Interviewer: The target is a calmodulin-like protein from Branchiostoma: MAGQLTDAQIAKMREQFVTFSQDGSGKVTADQMIQVYGALGIALSEEQKQEIRKAVLAVDPSGGPISADDYLARMQMTDSAMAAFKMFDKDNSGYIDKNEIIQGMAQLGMQVTEEEAEEMLQEADTDGDGRINYEEFAKTFQ

The starting nanobody, numbered sequentially, is: EVQLVESGGGVVQPGGSLRLSCVASRIWAILYPKAWYRQTPGNQRDWLATIDLFGSTNYADSVKGRFTVSRDNAKNTVYLQMNSLRPEDTALYYCRDDTTGYWGQGTLVTVSS

Structure prediction before any mutation:
């Protein structure tokens, strides 16, 4: 979401954080963040609003308020997690296995051993099925 | 637990350069976006730059054109190249793994004559 904003939109977003913050702090809640997007001229679906609420809660479990910098950093991470998952899940099965870990890390310039790949798999595979779905993969980003 | 170690801080004259390093020990951490922040006494930590897995970068306006973030994936390391340093760049510089919210211990940069 935020990773799709132009530099000009990001600059305006930072301005709008000051405008919509209730105490002038430049920090906003999730509901205020939705107003910020409205001020940018961006129409949000209910699904997109839910993603914004999740992003704010990921930064601050109490639900805010959060700074523009914290929000933008979190949204960059979310976009990167999806891109990374797609890079690993080469057969589009919705899962990453040990061999895909090895191949994906090699694409990034890091050679990992079978033992290292198994440790990475065990770290991410919280349901113990021997492979990693997107939800489990995204948790390595949390 | 992800462990981040910053290094490369020191004392430089105005107009000088420094390169900071941030080394991550956890293999999965190569995938996590890394961000550089700095903090002056009495102020909040200010975001400076972020780099993702694929090398896509973003910079705060205050440092654009002077600071460059980069990564060396084989070493699981992210760098901050700081050029044209000014006295107002004096701060503790932190690397942050935005996935876990974990901060390094920081490295001090002092710009003075």
């Amino acid at each position: 979401m935020a990773g799709q904003l132009t530099d000009a939109q990001i600059a305006k977003m930072r301005e709008q954080f000051v405008t919509f913050s209730q105490d002038g702090s430049g920090k906003v809640t999730a509901d205020q963040m939705i107003q910020v997007y409205g001020a940018l001229g961006i129409a949000l679906s209910e699904e997109q609003k839910q993603e914004i609420r999740k992003a704010v809660l990921a930064v601050d479990p109490s639900g805010g308020p959060i700074s523009a910098d914290d929000y933008l950093a979190r949204m960059q991470m979310t976009d990167s997690a999806m891109a990374a998952f797609k890079m690993f899940d080469k057969d589009n099965s919705g899962y990453i296995d040990k061999n895909e870990i090895i191949q994906g890390m090699a694409q990034l310039g890091m050679q990992v051993t079978e033992e290292e790949a198994e440790e990475m798999l065990q770290e991410a595979d919280t349901d113990g099925d021997g492979r990693i779905n997107y939800e489990e993969f995204a948790k390595t980003f949390q | 637990e992800v462990q981040l170690v910053e290094s490369g801080g020191g004392v430089v004259q105005p107009g000088g350069s420094l390169r900071l390093s941030c080394v991550a020990s956890r293999i999965w951490a190569i995938l996590y976006p890394k961000a550089w922040y700095r903090q002056t006494p009495g102020n909040q930590r200010d975001w400076l730059a972020t780099i993702d897995l694929f090398g896509s970068t973003n910079y705060a306006d205050s440092v654009k054109g002077r600071f460059t973030v980069s990564r060396d994936n084989a070493k699981n390391t992210v760098y901050l190249q700081m050029n044209s340093l000014r006295p107002e760049d004096t701060a503790l510089y932190y690397c942050r793994d935005d996935t876990t919210g974990y901060w390094g211990q920081g490295t001090l940069v002092t710009v003075s004559s």

Designer: Every structure and binding outcome here is computed, not measured.

Interviewer: Does Leu31Arg + Arg96Tyr leave the target bound more firmly?

Designer: No, far less firmly, by prediction. The nanobody's Leu31, in CDR1, sits among target Phe88, Met105, Phe137 and Phe141, while Arg96 in CDR3 has no steady contact. The mutant has no reliable pose, but burying a charge in that oily pocket is plausibly costly.

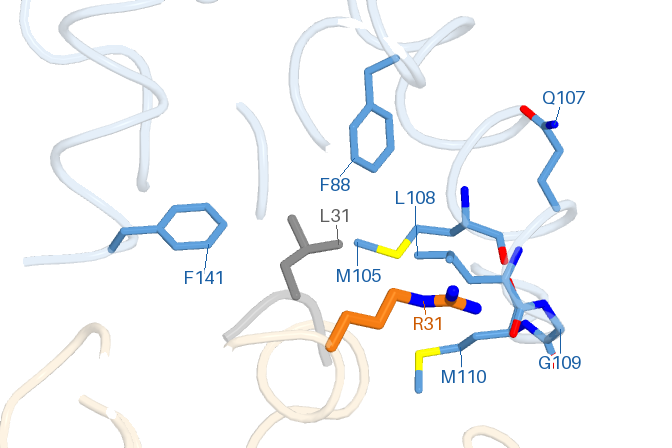
Leu31Arg overlaid on the earlier pose near target Phe88, Met105 and Phe141, with the old side chain gray, the new orange and target residues blue. In every panel, a dashed line is a polar contact in that particular model; a bond that most other predictions lack is treated as absent in the text.

Interviewer: Does Arg26Met + Tyr32Arg + Pro33Lys + Phe54Met improve or spoil binding?

Designer: It is predicted to spoil it, leaving the pose uncertain. Arg26's salt bridge to target Glu123 becomes impossible. Tyr32 and Pro33 bring charges where they touched target Thr140, Phe141 and Met77, and CDR2 loses its ring against target Ala83. Any could matter.

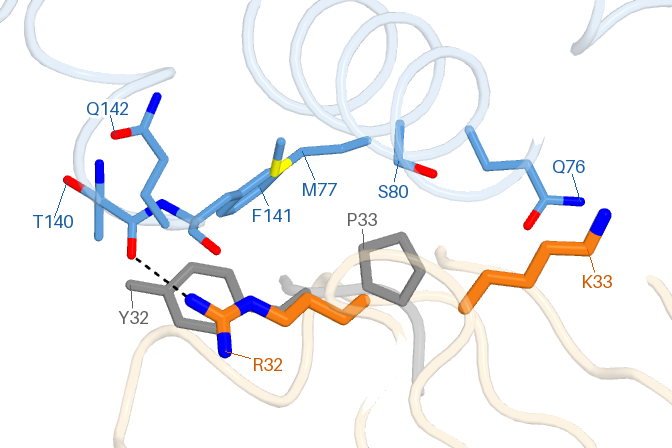
Tyr32Arg + Pro33Lys near target Met77, Thr140 and Phe141.

Interviewer: Is Ile27Leu + Tyr32Asn likely to hurt the interaction?

Designer: No, it is expected to help, and becomes the running best. The pose shifts, and Leu27 adds target Met110 to its contacts with Glu116 and Met120. Asn32 loses the hydrogen bond to target Thr140's backbone and only grazes that area. The extra hydrophobic packing may compensate, though neither edit is isolated.

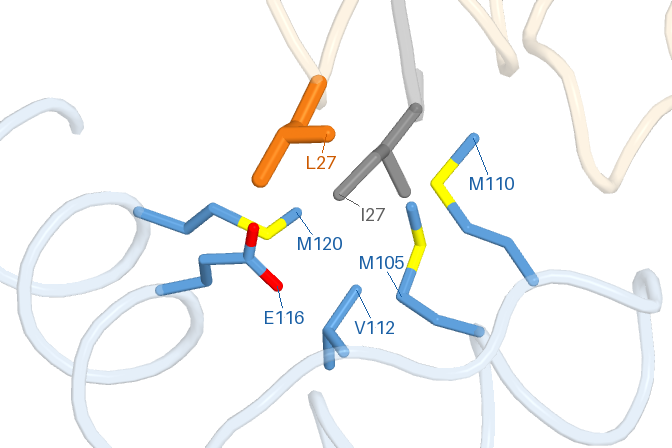
Ile27Leu near target Met110, Glu116 and Met120.

Interviewer: Does Arg26Tyr + Ile30Gly + Asn32Glu + Asp98Asn hold more firmly than the running best?

Designer: No, less firmly in the model, with no dependable pose. Arg26 and Asp98 lose the charges that paired with target Glu123 and Arg74. Gly30 has no side chain to cover target Met105, Leu108 and Met110. These losses could outweigh anything Glu32 offers.

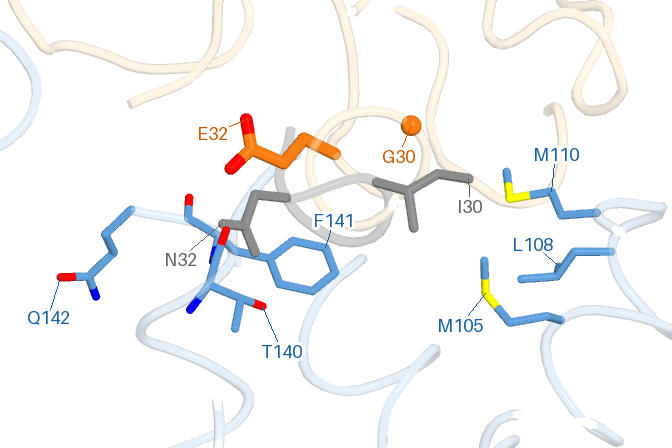
Ile30Gly + Asn32Glu near target Met105, Leu108, Met110 and Phe141.

Interviewer: What does Leu27Ile + Trp28Phe + Asp52Asn + Asp98Asn do to binding?

Designer: Predicted binding falls sharply, and no clear pose emerges. Trp28 nestles among target Phe88, Ile101, Met120, Ile132 and Phe137, and hydrogen-bonds to Met120's backbone. Phenylalanine is smaller and lacks the ring NH, making it my suspect among the four edits.

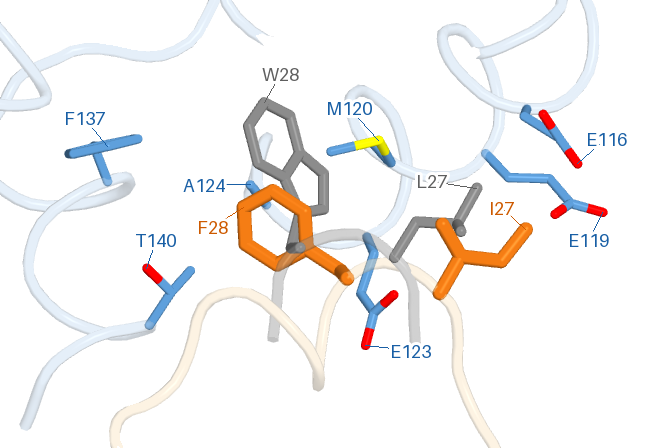
Trp28Phe + Leu27Ile near target Glu116, Met120 and Phe137.

Interviewer: Is Asp52His + Tyr59Phe likely to hurt?

Designer: No, the modelled interaction stays about the same, so neither edit is kept. In a shifted pose, CDR2's residue 52 trades packing against target Met77 for a glancing touch on Gln76. Residue 59 has no steady contact either way.

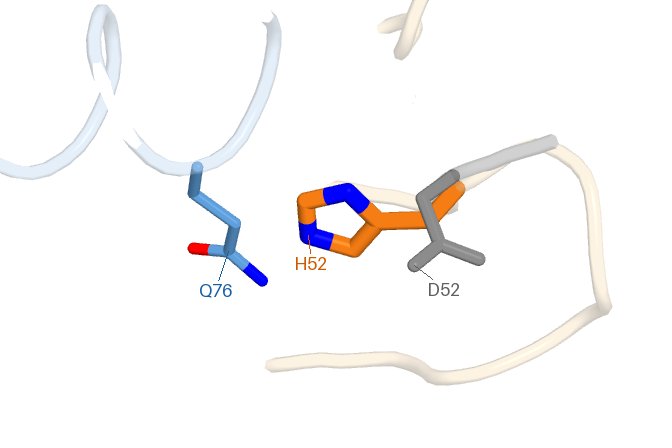
Asp52His beside target Gln76, with the old binder overlaid on the new pose.

Interviewer: Does Asp52His + Thr99Ser give a firmer hold?

Designer: Yes, a firmer predicted hold, and both edits are kept. His52 rests against target Gln76, Ser99 reaches target Met77 as well as Phe141, and framework Trp47 meets target Asp69. The smaller residue 99 may let the binder resettle, possibly with help from His52.

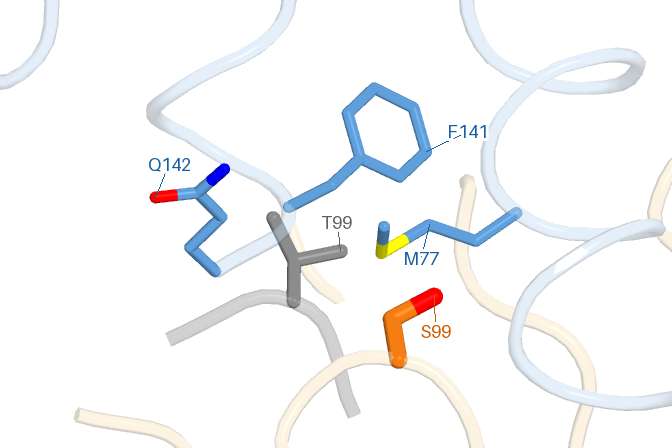
Thr99Ser near target Met77, Phe141 and Gln142.

Interviewer: Does Leu31His + Ser99Trp improve or spoil things?

Designer: It spoils predicted binding badly, and the pose is unresolved. Histidine brings polarity to Leu31's hydrophobic pocket, while tryptophan may crowd target Met77 and Phe141, where serine fits.

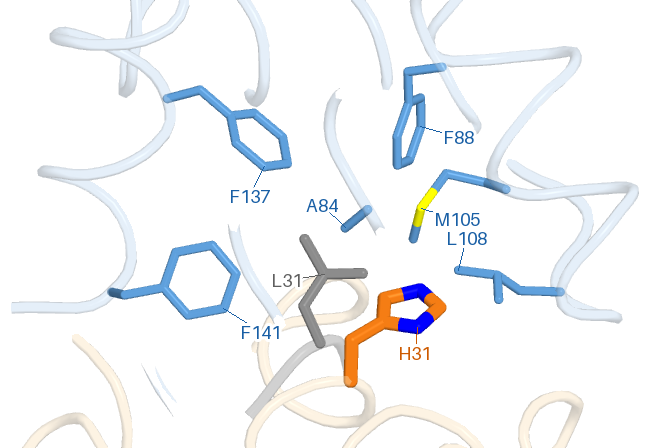
Leu31His overlaid on the earlier pose near target Ala84, Phe88 and Phe141.

Interviewer: Would Leu27Val + Thr50Gly + Arg96Met + Ser99Phe hurt?

Designer: Yes, severely, by prediction, with no trustworthy pose. Met96 cannot keep the salt bridge Arg96 now makes with target Asp70. Valine offers less reach toward target Met110, and position 99 again gets a bulky ring. Thr50 has no steady contact to lose.

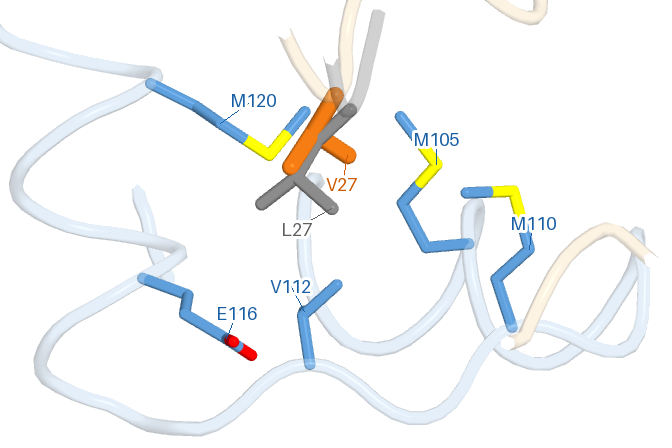
Leu27Val near target Met110, Glu116 and Met120.

Interviewer: Does Leu31Gly + Pro33Leu bind more firmly?

Designer: No, far less firmly in the model. Gly31 abandons the pocket, just brushing target Phe141, and Ser99 loses that residue too. Leu33 gains packing against target Ala73 and Gln76, apparently too little to repay an empty pocket.

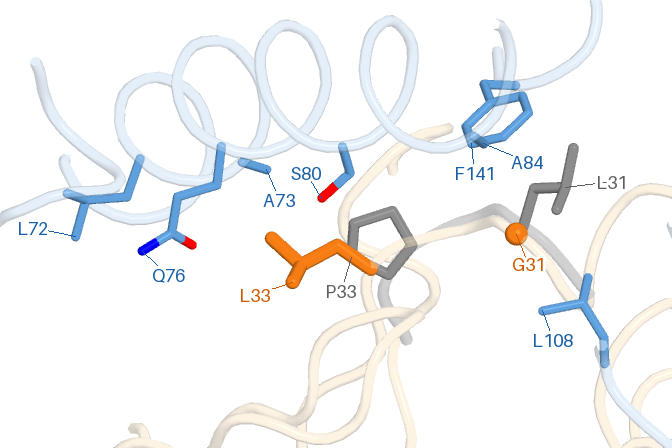
Leu31Gly + Pro33Leu near target Ala73, Gln76 and Phe141.

Interviewer: How does Arg26Gln + Thr50Val + Asp98Lys + Ser99Ile affect binding?

Designer: It is expected to weaken it. Gln26 gives up the salt bridge to target Glu123 and a hydrogen bond to Thr140's backbone. Lys98 leaves target Ala73, and Val50 makes no steady contact. Ile99 adds target Gln142, but the losses seem to dominate.

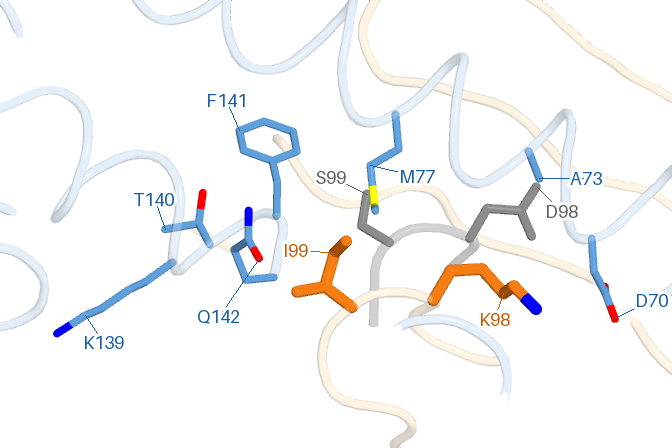
Ser99Ile + Asp98Lys near target Ala73, Met77 and Phe141.

Interviewer: Is Leu31Asn + Phe54Tyr likely to hurt?

Designer: Yes, the predicted damage is large, and the pose unreliable. Asparagine's amide would find few hydrogen-bond partners among the target's phenylalanines. Tyr54's added hydroxyl near target Ala83 could also contribute.

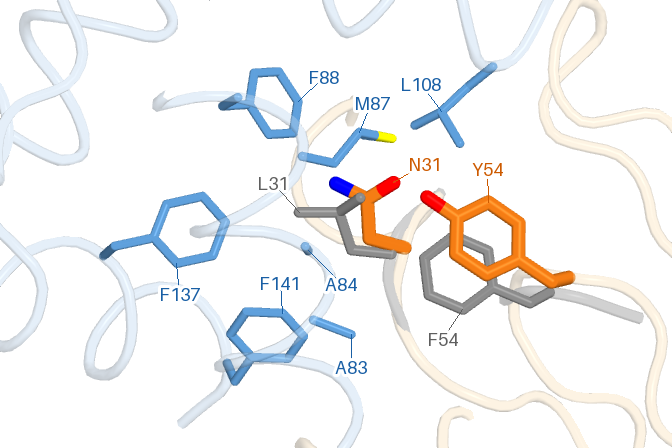
Leu31Asn + Phe54Tyr overlaid on the earlier pose near target Ala83, Phe88 and Phe141.

Interviewer: Does Leu31Phe + Phe54Leu tighten the hold?

Designer: No, the computed hold is looser. Phe31 adds target Met87, Met105 and Leu108 but loses Phe137, while Leu54 lets go of target Ala83. Staying hydrophobic may limit the harm, yet touching more residues need not mean fitting better.

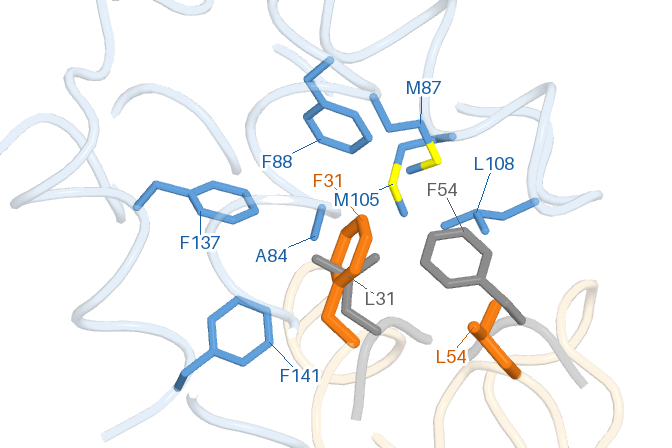
Leu31Phe + Phe54Leu near target Met87, Phe88 and Phe137.

Interviewer: Does Asn32His improve or spoil binding?

Designer: It improves predicted binding and is kept. His32 still lies against target Phe141 and restores the hydrogen bond to Thr140's backbone, while Arg26 gains packing on that threonine. This lone edit earns the credit, perhaps because its ring both packs and hydrogen-bonds, although Trp47 and Phe54 lose contacts.

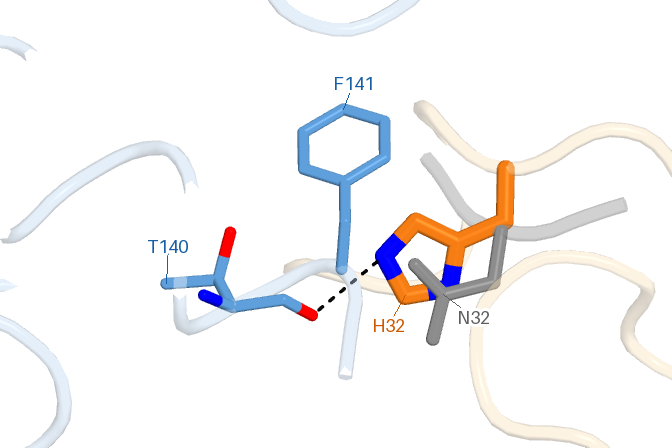
Asn32His beside target Thr140 and Phe141.

Interviewer: Would Leu27Ile + Asp98Glu + Ser99Ala + Thr100Asn hurt?

Designer: No, it is predicted to help, giving a new running best. Ile27 releases target Met110, Ala99 picks up target Met77, and Glu98 and Asn100 keep their contacts with target Ala73 and Gln142. Trp28 loses some neighbors, but it and Leu31 gain target Met105, and Arg26 hydrogen-bonds to target Gln142's backbone. The gain may reflect CDR1 reseating, and no single edit can claim it.

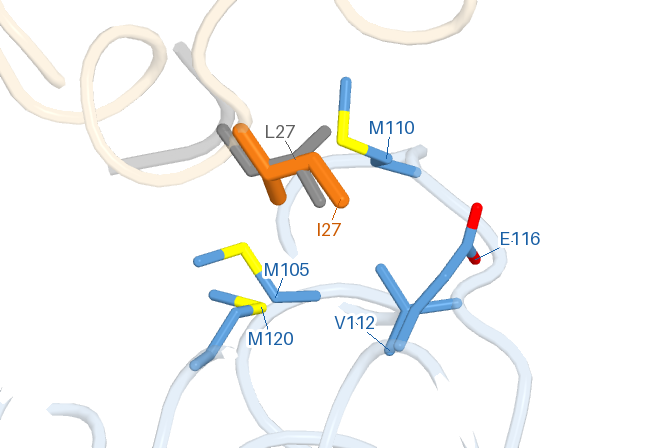
Leu27Ile near target Met110, Glu116 and Met120.

Interviewer: Does Ile27Val + Leu53Gln bind more firmly?

Designer: No, far less firmly, by prediction. Val27 keeps target Met120 but loses Glu116. Gln53 swaps packing against target Ala83, Ala84 and Leu108 for hydrogen bonds to Ser80, and Arg96 loses its salt bridge. The new polar bonds apparently cannot cover those losses.

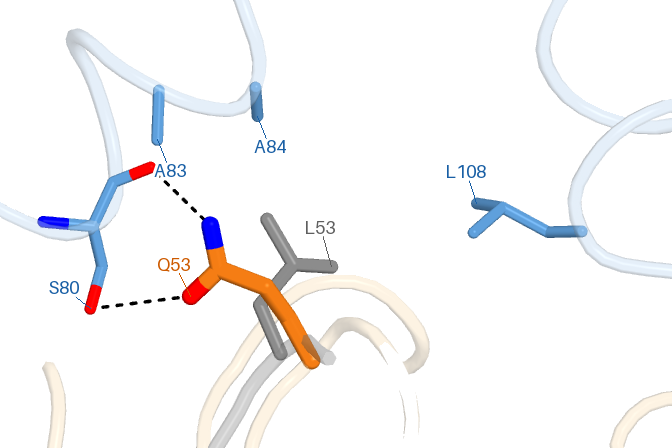
Leu53Gln near target Ser80, Ala83, Ala84 and Leu108.

Interviewer: Which design is best overall?

Designer: The one carrying Tyr32His + Asp52His + Asp98Glu + Thr99Ala + Thr100Asn, with Ile27 restored. It has a confident modelled interface and far better predicted binding than the start: EVQLVESGGGVVQPGGSLRLSCVASRIWAILHPKAWYRQTPGNQRDWLATIHLFGSTNYADSVKGRFTVSRDNAKNTVYLQMNSLRPEDTALYYCRDEANGYWGQGTLVTVSS

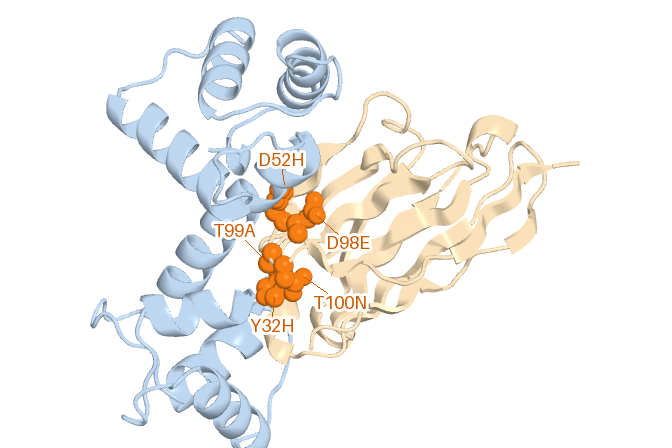
The final complex, target pale blue and binder pale orange, with side chains that differ from the start as orange spheres.

Interviewer: What does this target want from a binder?

Designer: The predictions favor a hydrophobic CDR1 core: Trp28 against target Ile101, Met120 and Phe137, Leu31 against target Phe88 and Phe141, Ile30 over target Met105, and isoleucine or leucine at 27. Leu53 and Phe54 extend that surface around target Leu108.

At the rim, they favor Arg26 and Arg96 pairing with target Glu123 and Asp70, histidine at 32 against target Phe141, and a small residue at 99 beside target Met77.

They disfavor charged, polar or missing side chains at 31, shrinking 27, 28 or 30, a polar residue at 53, bulky rings at 99, and removing either arginine. Most of those warnings come from combined edits, so individual blame remains an inference.